# Design review: a minibinder against a bacterial FMN-binding protein

The starting design was a 65-residue minibinder that laid three strands and a long loop against a bacterial FMN-binding protein.

Target sequence: MLDKKLLEVLTSPPDAAVAIVTQGKDGPHVVNSWNSYAQITEDDKILFPAGRMNETEQNIRANNRVKMTICNREVQGISYKGTGFLVIGTAEFAAKGPDYDTVKAKFPWARAALAIKVESAEQTL

Starting design: DDEVLSIKNYKIPTGVLTVLVYRRDRGKLVRRTFESPAGPDFDGDAKLVFESDDPAAVEAALRAP

Modelled complex:
């Protein structure tokens, strides 16, 4: 269901930083994660482990719309090597349940799963 | 409308991630610059370090690769 090129970007070496943008009271706010932290669910969610992310959590509770970038400089893009995606979705900060259990199993330091239900993914280069 | 138009994310060699968020705020293009430590163990919120609505600088940066 998720775009095959997006999955290639997330899963191919090298690792790359993810930027996740939420809506704060005074404008957009950012948290970073990593491609190697991402786990894909069968219902088109991307899970990230959350340790801190306190402001991000507050923002999601008030407005769950998020945008994020996912990239890999070694995956073939439209014209050149290197590509990325702008992903738009809705987020949940899960401190229990199956998403939390999935994240916790791989990242014991996590206090929650940042679960992003993908609504669109647009290749940007 | 306050709308995020573009997000650029890159790492500088000293281990800092820099994220540029471009948005339209009340009709003006605005860039927010965030920084966070790069590394597999960092999971905290990025820190807002700069914001600009200078049209020339914002438009040039939005168009860069």
């Amino acid at each position: 269901m998720l775009d095959k090129k997006l999955l290639e970007v997330l899963t191919s070496p090298p690792d790359a930083a993810v930027a996740i943008v939420t809506q704060g009271k005074d404008g957009p706010h950012v948290v970073n994660s990593w491609n190697s932290y991402a786990q894909i669910t069968e219902d088109d969610k991307i899970l990230f482990p959350a340790g801190r992310m306190n402001e991000t959590e507050q923002n999601i509770r008030a407005n769950n719309r998020v945008k994020m970038t996912i990239c890999n400089r070694e995956v073939q893009g439209i014209s050149y090597k290197g590509t990325g995606f702008l992903v738009i979705g809705t987020a949940e900060f899960a401190a229990k349940g199956p998403d939390y259990d999935t994240v916790k199993a791989k990242f014991p330091w996590a206090r929650a799963a940042l679960a992003i239900k993908v609504e669109s993914a647009e290749q940007t280069l | 409308d306050d709308e995020v138009l573009s997000i650029k994310n890159y790492k500088i060699p000293t281990g800092v991630l820099t994220v540029l968020v471009y948005r339209r705020d009340r009709g003006k293009l605005v860039r927010r610059t965030f920084e966070s430590p790069a590394g597999p163990d960092f999971d905290g919120d990025a820190k807002l370090v700069f914001e600009s609505d200078d049209p020339a600088a914002v438009e040039a940066a939005l168009r860069a690769p």

Nothing was tested at the bench, so all structures and effects on binding are a model's predictions.

The binder's strands covered a largely nonpolar surface around target A19, V21, P28 and V30. In the loop, binder D43 formed a salt bridge with target R52, binder D45 sat against target H29 and the start of a helix, and binder A46 paired its backbone with that of target V30. Each new design came from editing the parent, meaning the best binder at that point.

## The first strand and the long loop

V4I/T14D, written V4->I/T14->D in the notation used below, was predicted to be strongly beneficial and became the parent. In the first strand, I4 kept valine's contacts with target P28 and K67 and also reached target V21, although its backbone hydrogen bond to K67 was absent in this model. Loop position 14 made no steady contact before or after. The extra methyl group plausibly filled the nonpolar patch better, but neither edit was tried alone.

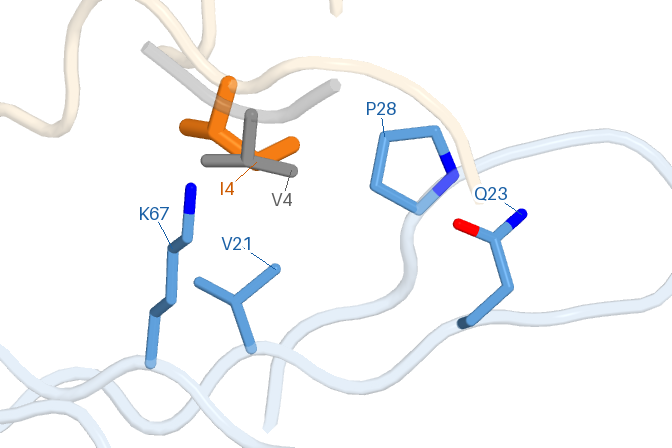
V4->I beside target V21, Q23, P28 and K67, with the old side chain gray, the new one orange and target residues blue. Only one of the repeated predictions is pictured each time, with dashes for its possible hydrogen bonds; the description keeps to bonds found in a majority of the models.

With R24->N/G44->D the modelled interface improved again, and both edits were carried forward. Position 24, in the second strand, had no lasting contact in either form. In the loop, G44 had only grazed the target, whereas D44 formed a salt bridge with target R52 and hydrogen-bonded to its backbone. Nearby, binder F42 settled against target S33 and W34. The charge pair was a plausible contributor, though this design could not separate the edits.

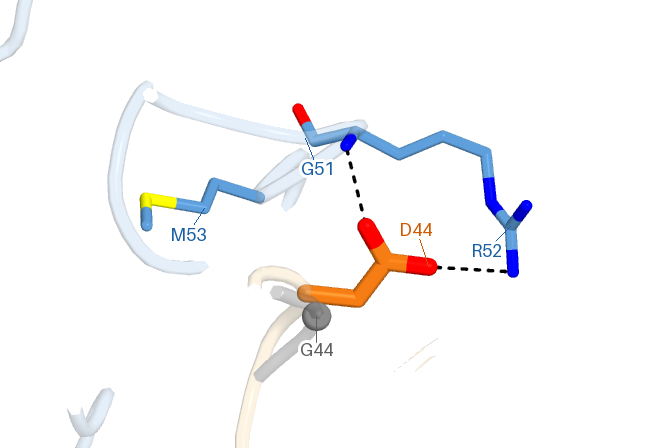
G44->D with target G51, R52 and M53.

I4->F/F42->K was expected to hurt and was dropped. F4 lay against target V21, P28 and K67, but K42 gave up the phenylalanine's packing against target N32, S33 and W34. A flexible, charged chain probably suited the tryptophan less than an aromatic ring did, although the bulk added at position 4 may also have mattered.

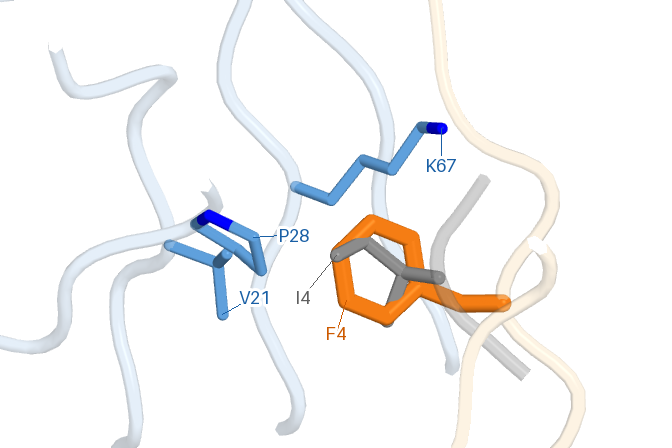
I4->F with target V21, P28 and K67.

## Around target Q23 to P28

R32->L, in the third strand, was inferior to the parent by the score. The arginine had hydrogen-bonded to the backbone of target D26 and P28, while leucine merely rested against P28. Nonpolar contact apparently could not replace a long side chain that donated hydrogen bonds to exposed carbonyls.

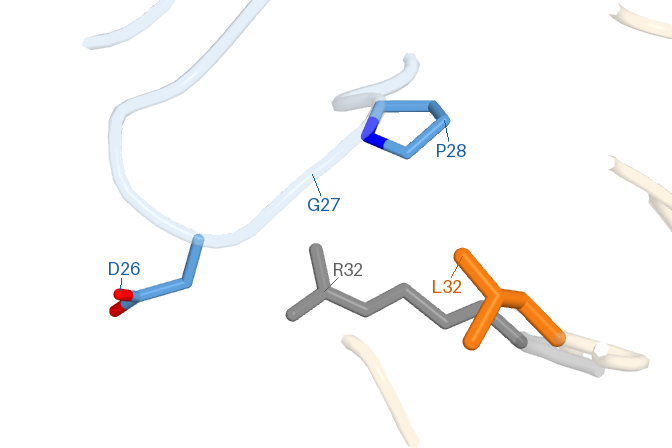
R32->L with target D26, G27 and P28.

D2->E, near the binder's N-terminus, was predicted to be deleterious. Glutamate kept a side-chain hydrogen bond to target Q23 but lost the backbone bond to it and the packing against target Q23 and P28. Since the charge was unchanged, the extra length was the likely problem.

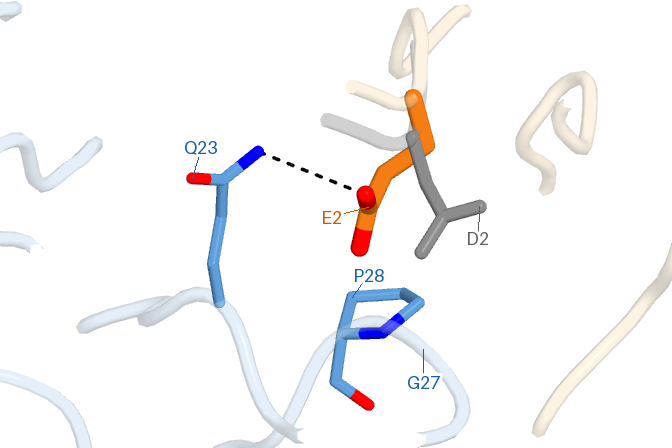
D2->E with target Q23, G27 and P28.

## The loop between target V30 and T56

The modelled interface deteriorated sharply with I7->Q/D44->W. In the first strand, Q7 kept isoleucine's contacts with target V21 and T69 and added a hydrogen bond to the latter. W44 left target R52 to lie against target N32, S33, W34 and M53, with a backbone bond to N32. Losing the salt bridge may have outweighed these gains, though a polar residue beside target V21 could also have been costly.

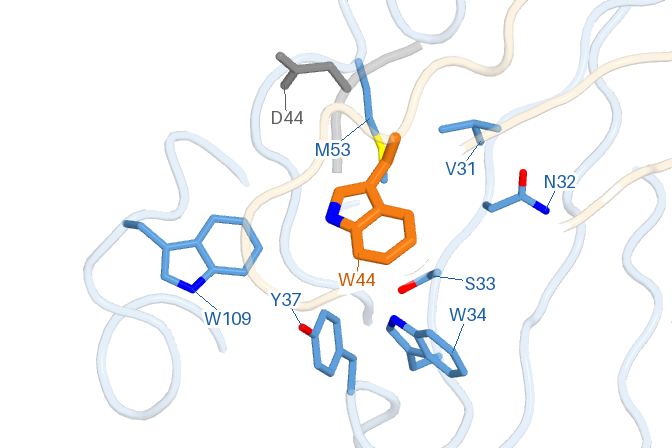
D44->W with target V31, N32, S33, W34, Y37, M53 and W109.

I4->L/A46->W was expected to give a much weaker binder. L4 touched target V21 and K67 but no longer P28. W46 spread across target V30, V31 and N32, and alanine's backbone pairing with V30 disappeared. The large ring may have pushed the backbones apart, but its share of the loss was not isolated.

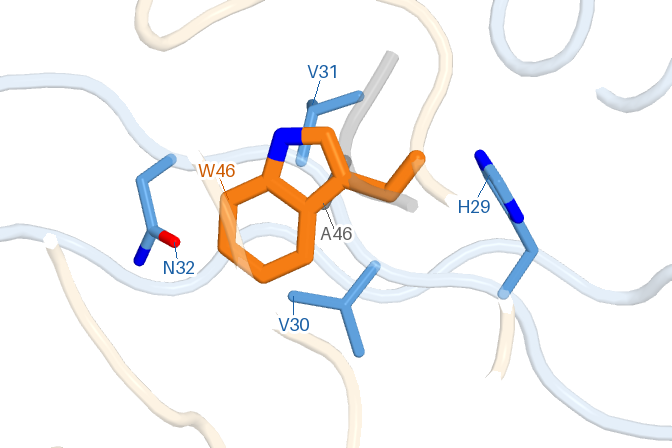
A46->W with target H29, V30, V31 and N32.

D45->I alone was predicted to be strongly deleterious. The aspartate had hydrogen-bonded to target H29 and T56 and to the backbone of target N54, E55 and T56. A carboxylate suits the start of a helix, where backbone amides lack partners. Isoleucine could accept none of these bonds and touched only target R52, which probably explained the size of the loss.

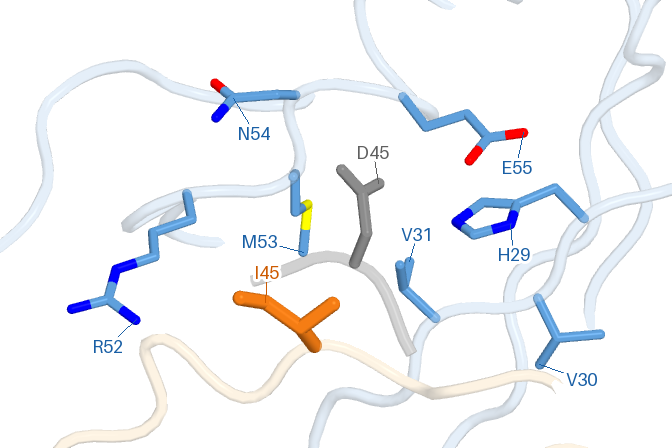
D45->I with target H29, V30, V31 and R52 through E55.

D2->E/F42->V was inferior by the score. E2 now only brushed target Q23, G27 and P28, while V42 still met target N32, S33 and W34, as phenylalanine had. Because D2->E had already been unfavorable alone, this design said little about valine at position 42.

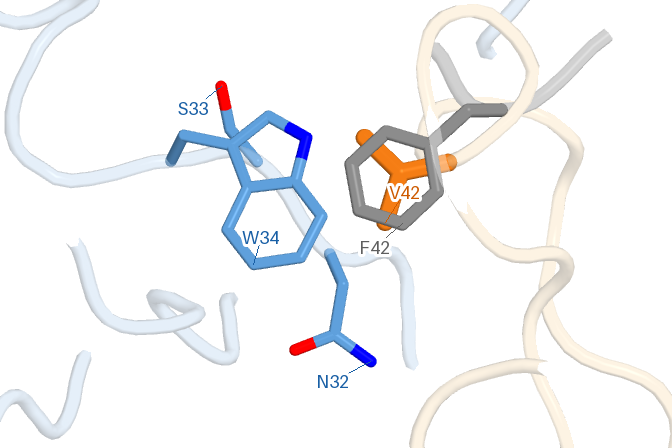
F42->V with target N32, S33 and W34.

## The second strand and the N-terminus

L20->V was predicted to be neutral, and the parent stayed. In the second strand, leucine had spanned target V21, P28 and V30, whereas the shorter valine reached only P28. Binder Y22 and R32 picked up contacts with target G27 and P28, respectively, which may have compensated.

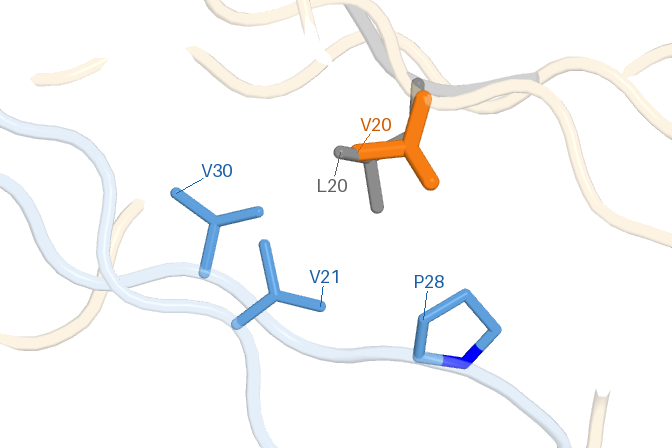
L20->V with target V21, P28 and V30.

D1->S was expected to help, and this design became the parent. The terminal aspartate had touched target Q23 and hydrogen-bonded to target N63, while serine hardly met either. Farther away, binder D44 gained a hydrogen bond to the backbone of target M53, and binder D43 lost its contacts with target G51 and W109. The contacts did not clearly explain the gain.

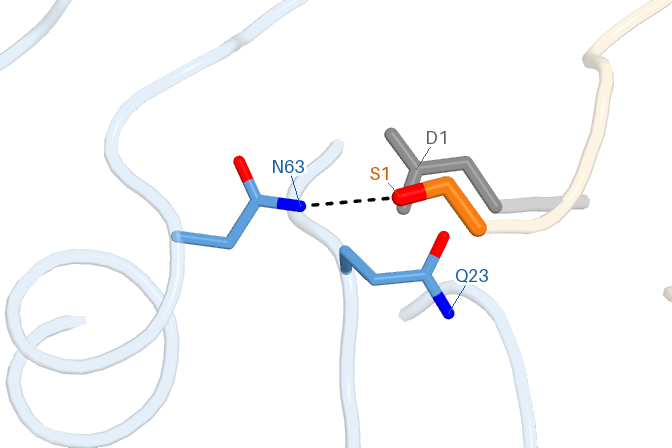
D1->S with target Q23 and N63.

## The loop near target R52 and the flanking strands

D2->P/D44->P was far inferior to the new parent by the score. P2 still touched target Q23 but made no hydrogen bonds to it, and P44 lost both the salt bridge to target R52 and the bond to target M53. Proline lacks a carboxylate and a backbone NH and restricts the chain, so either site could have been responsible.

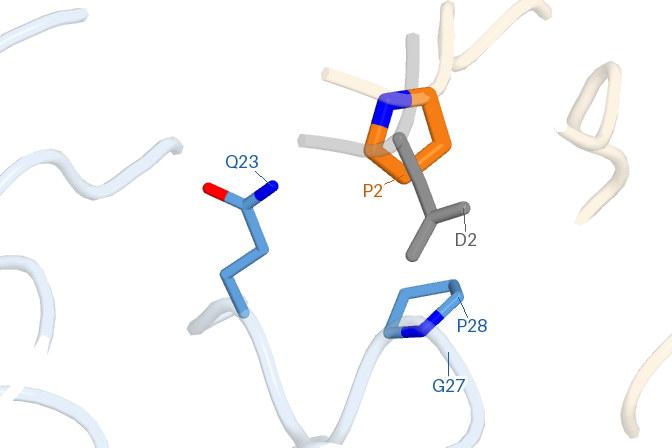
D2->P with target Q23, G27 and P28.

The reversion D44->G was predicted to be deleterious. Glycine only skimmed target V31, R52 and M53, without aspartate's salt bridge or hydrogen bond. With binder N24 still present, this design showed that D44 itself contributed to the predicted binding.

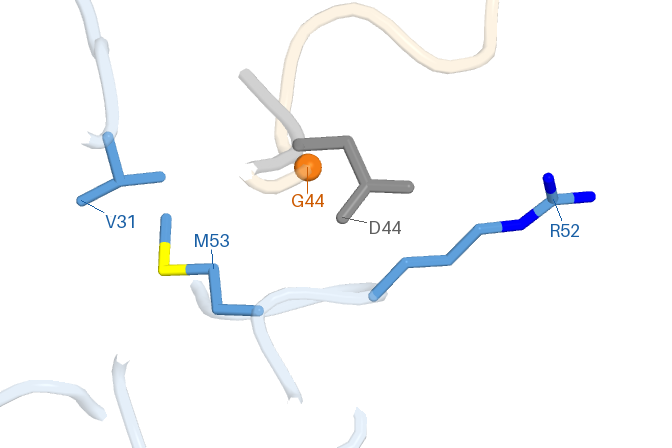
D44->G with target V31, R52 and M53.

L20->D/D45->L was expected to hurt badly. The model could not place the binder reliably, so no new contacts could be read. The edits put a charge where binder L20 had covered target V21, P28 and V30, and a hydrocarbon where binder D45 had capped the target helix. Both were plausible mismatches.

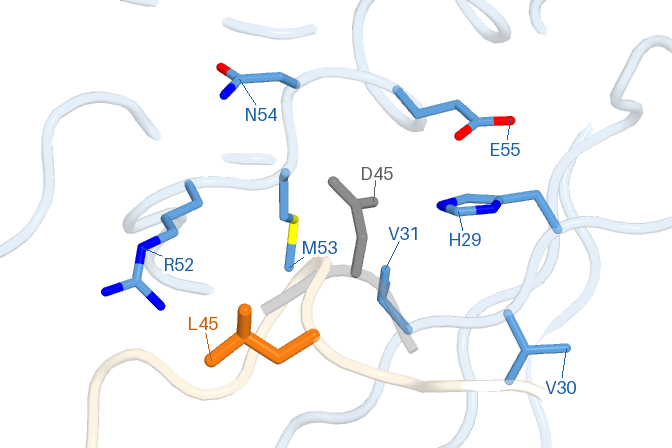
D45->L with target H29, V30, V31 and R52 through E55.

With I4->V/D43->Y the modelled interface deteriorated. V4 kept target P28 and the backbone bond to target K67 but lost its packing against target V21 and K67. Y43, like the parent's aspartate, made only glancing contact, yet neighboring D44 lost its salt bridge to target R52. Either thinner strand packing or a disturbed loop could have accounted for the result.

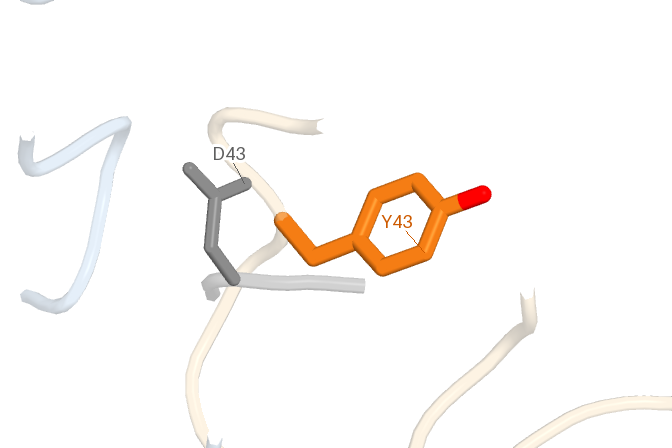
D43->Y, with the old binder laid onto the new pose and no target residue near enough to be drawn.

N9->Y/Y22->E was predicted to be highly deleterious. In the first strand, Y9 traded asparagine's hydrogen bond to target N32 for one to the backbone of target A17, and lay against target A17 and C71. In the second, E22 touched target P28 as tyrosine had. Binder D2 also lost its hold on target Q23. Bulk at position 9 or charge at position 22 may have shifted the strands.

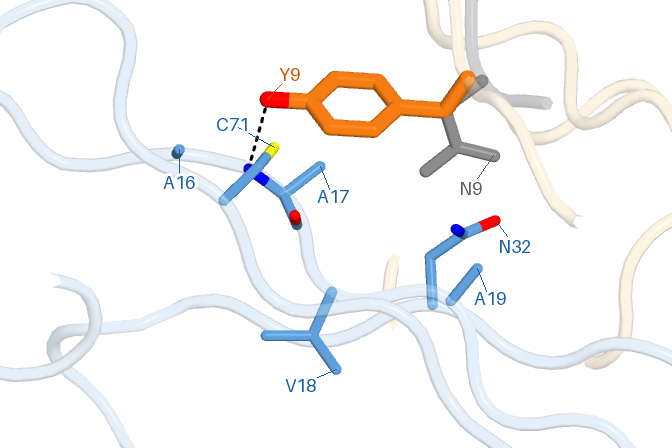
N9->Y with target A16, A17, V18, A19, N32 and C71.

F42->L/D45->V was expected to be a far weaker binder. L42 scarcely reached the surface around target W34 that phenylalanine had covered, and V45 made none of aspartate's hydrogen bonds. Binder A46 also came away from target V30, suggesting that the loop had loosened. This agreed with D45->I, leaving the effect of L42 uncertain.

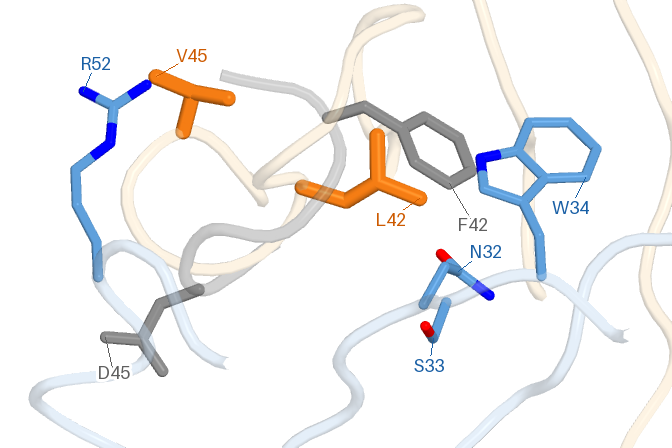
F42->L/D45->V with target N32, S33, W34 and R52, the old binder laid onto the new pose.

D44->A was far inferior by the score. Alanine still touched target R52 but lost the salt bridge and the hydrogen bond to target M53. The contacts did not explain why it fared worse than glycine. Possibly the loop needed a backbone shape that glycine and aspartate adopt more readily.

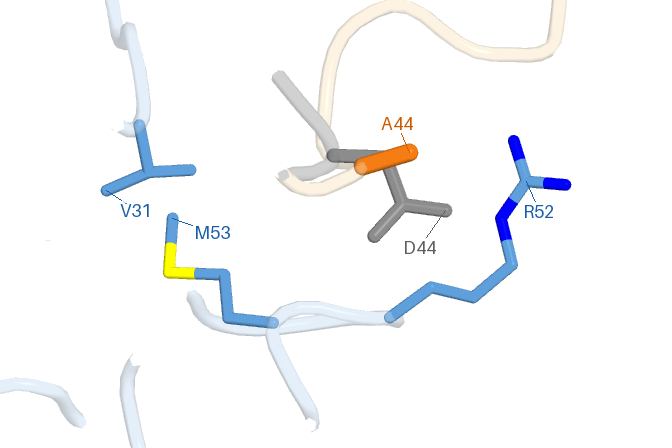
D44->A with target V31, R52 and M53.

## The whole interface

The best design carried D1->S/V4->I/T14->D/R24->N/G44->D. It was expected to be a much stronger binder than the start, and its interface was predicted with confidence.

Final design: SDEILSIKNYKIPDGVLTVLVYRNDRGKLVRRTFESPAGPDFDDDAKLVFESDDPAAVEAALRAP

Its second strand met the target through binder T18, L20 and Y22, where the start had used binder L17, V19, V21 and R23. None of these residues differed between the two designs, so the strand appeared to have shifted in the model.

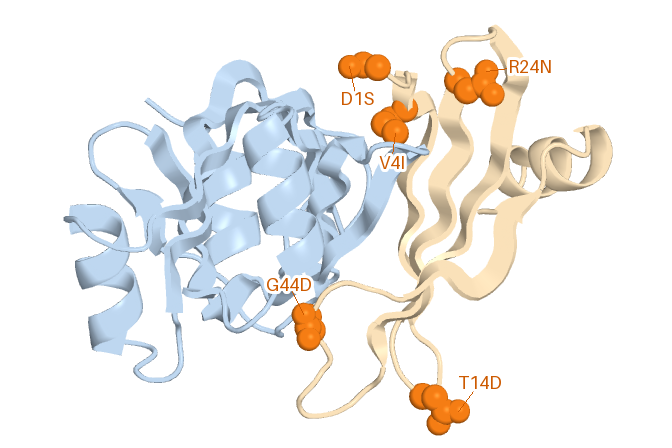
The final complex, with the target pale blue, the binder pale orange and side chains that differ from the start as orange spheres.

Above all, the predictions favored two aspartates in the binder's loop: D45 against target H29 and the helix beginning at N54, and D44 against target R52. Single edits also supported a short acid at binder position 2, beside target Q23, and arginine at binder position 32, reaching the backbone of target D26 and P28. Serine was preferred to aspartate at binder position 1, for unclear reasons.

The target's nonpolar surface appeared to suit aliphatic side chains, with leucine and valine about equal at binder position 20. Paired edits suggested, less firmly, keeping isoleucine at positions 4 and 7, phenylalanine at 42 against target W34, and a small residue at 46 for backbone pairing with target V30.

The predictions disfavored nonpolar replacements at binder positions 32, 44 and 45, and a longer acid at position 2. Designs that introduced prolines, large aromatics or acids on the strands' contact face also lost ground, though always with a second edit present. On this target, new packing did not make up for losing well-placed polar contacts.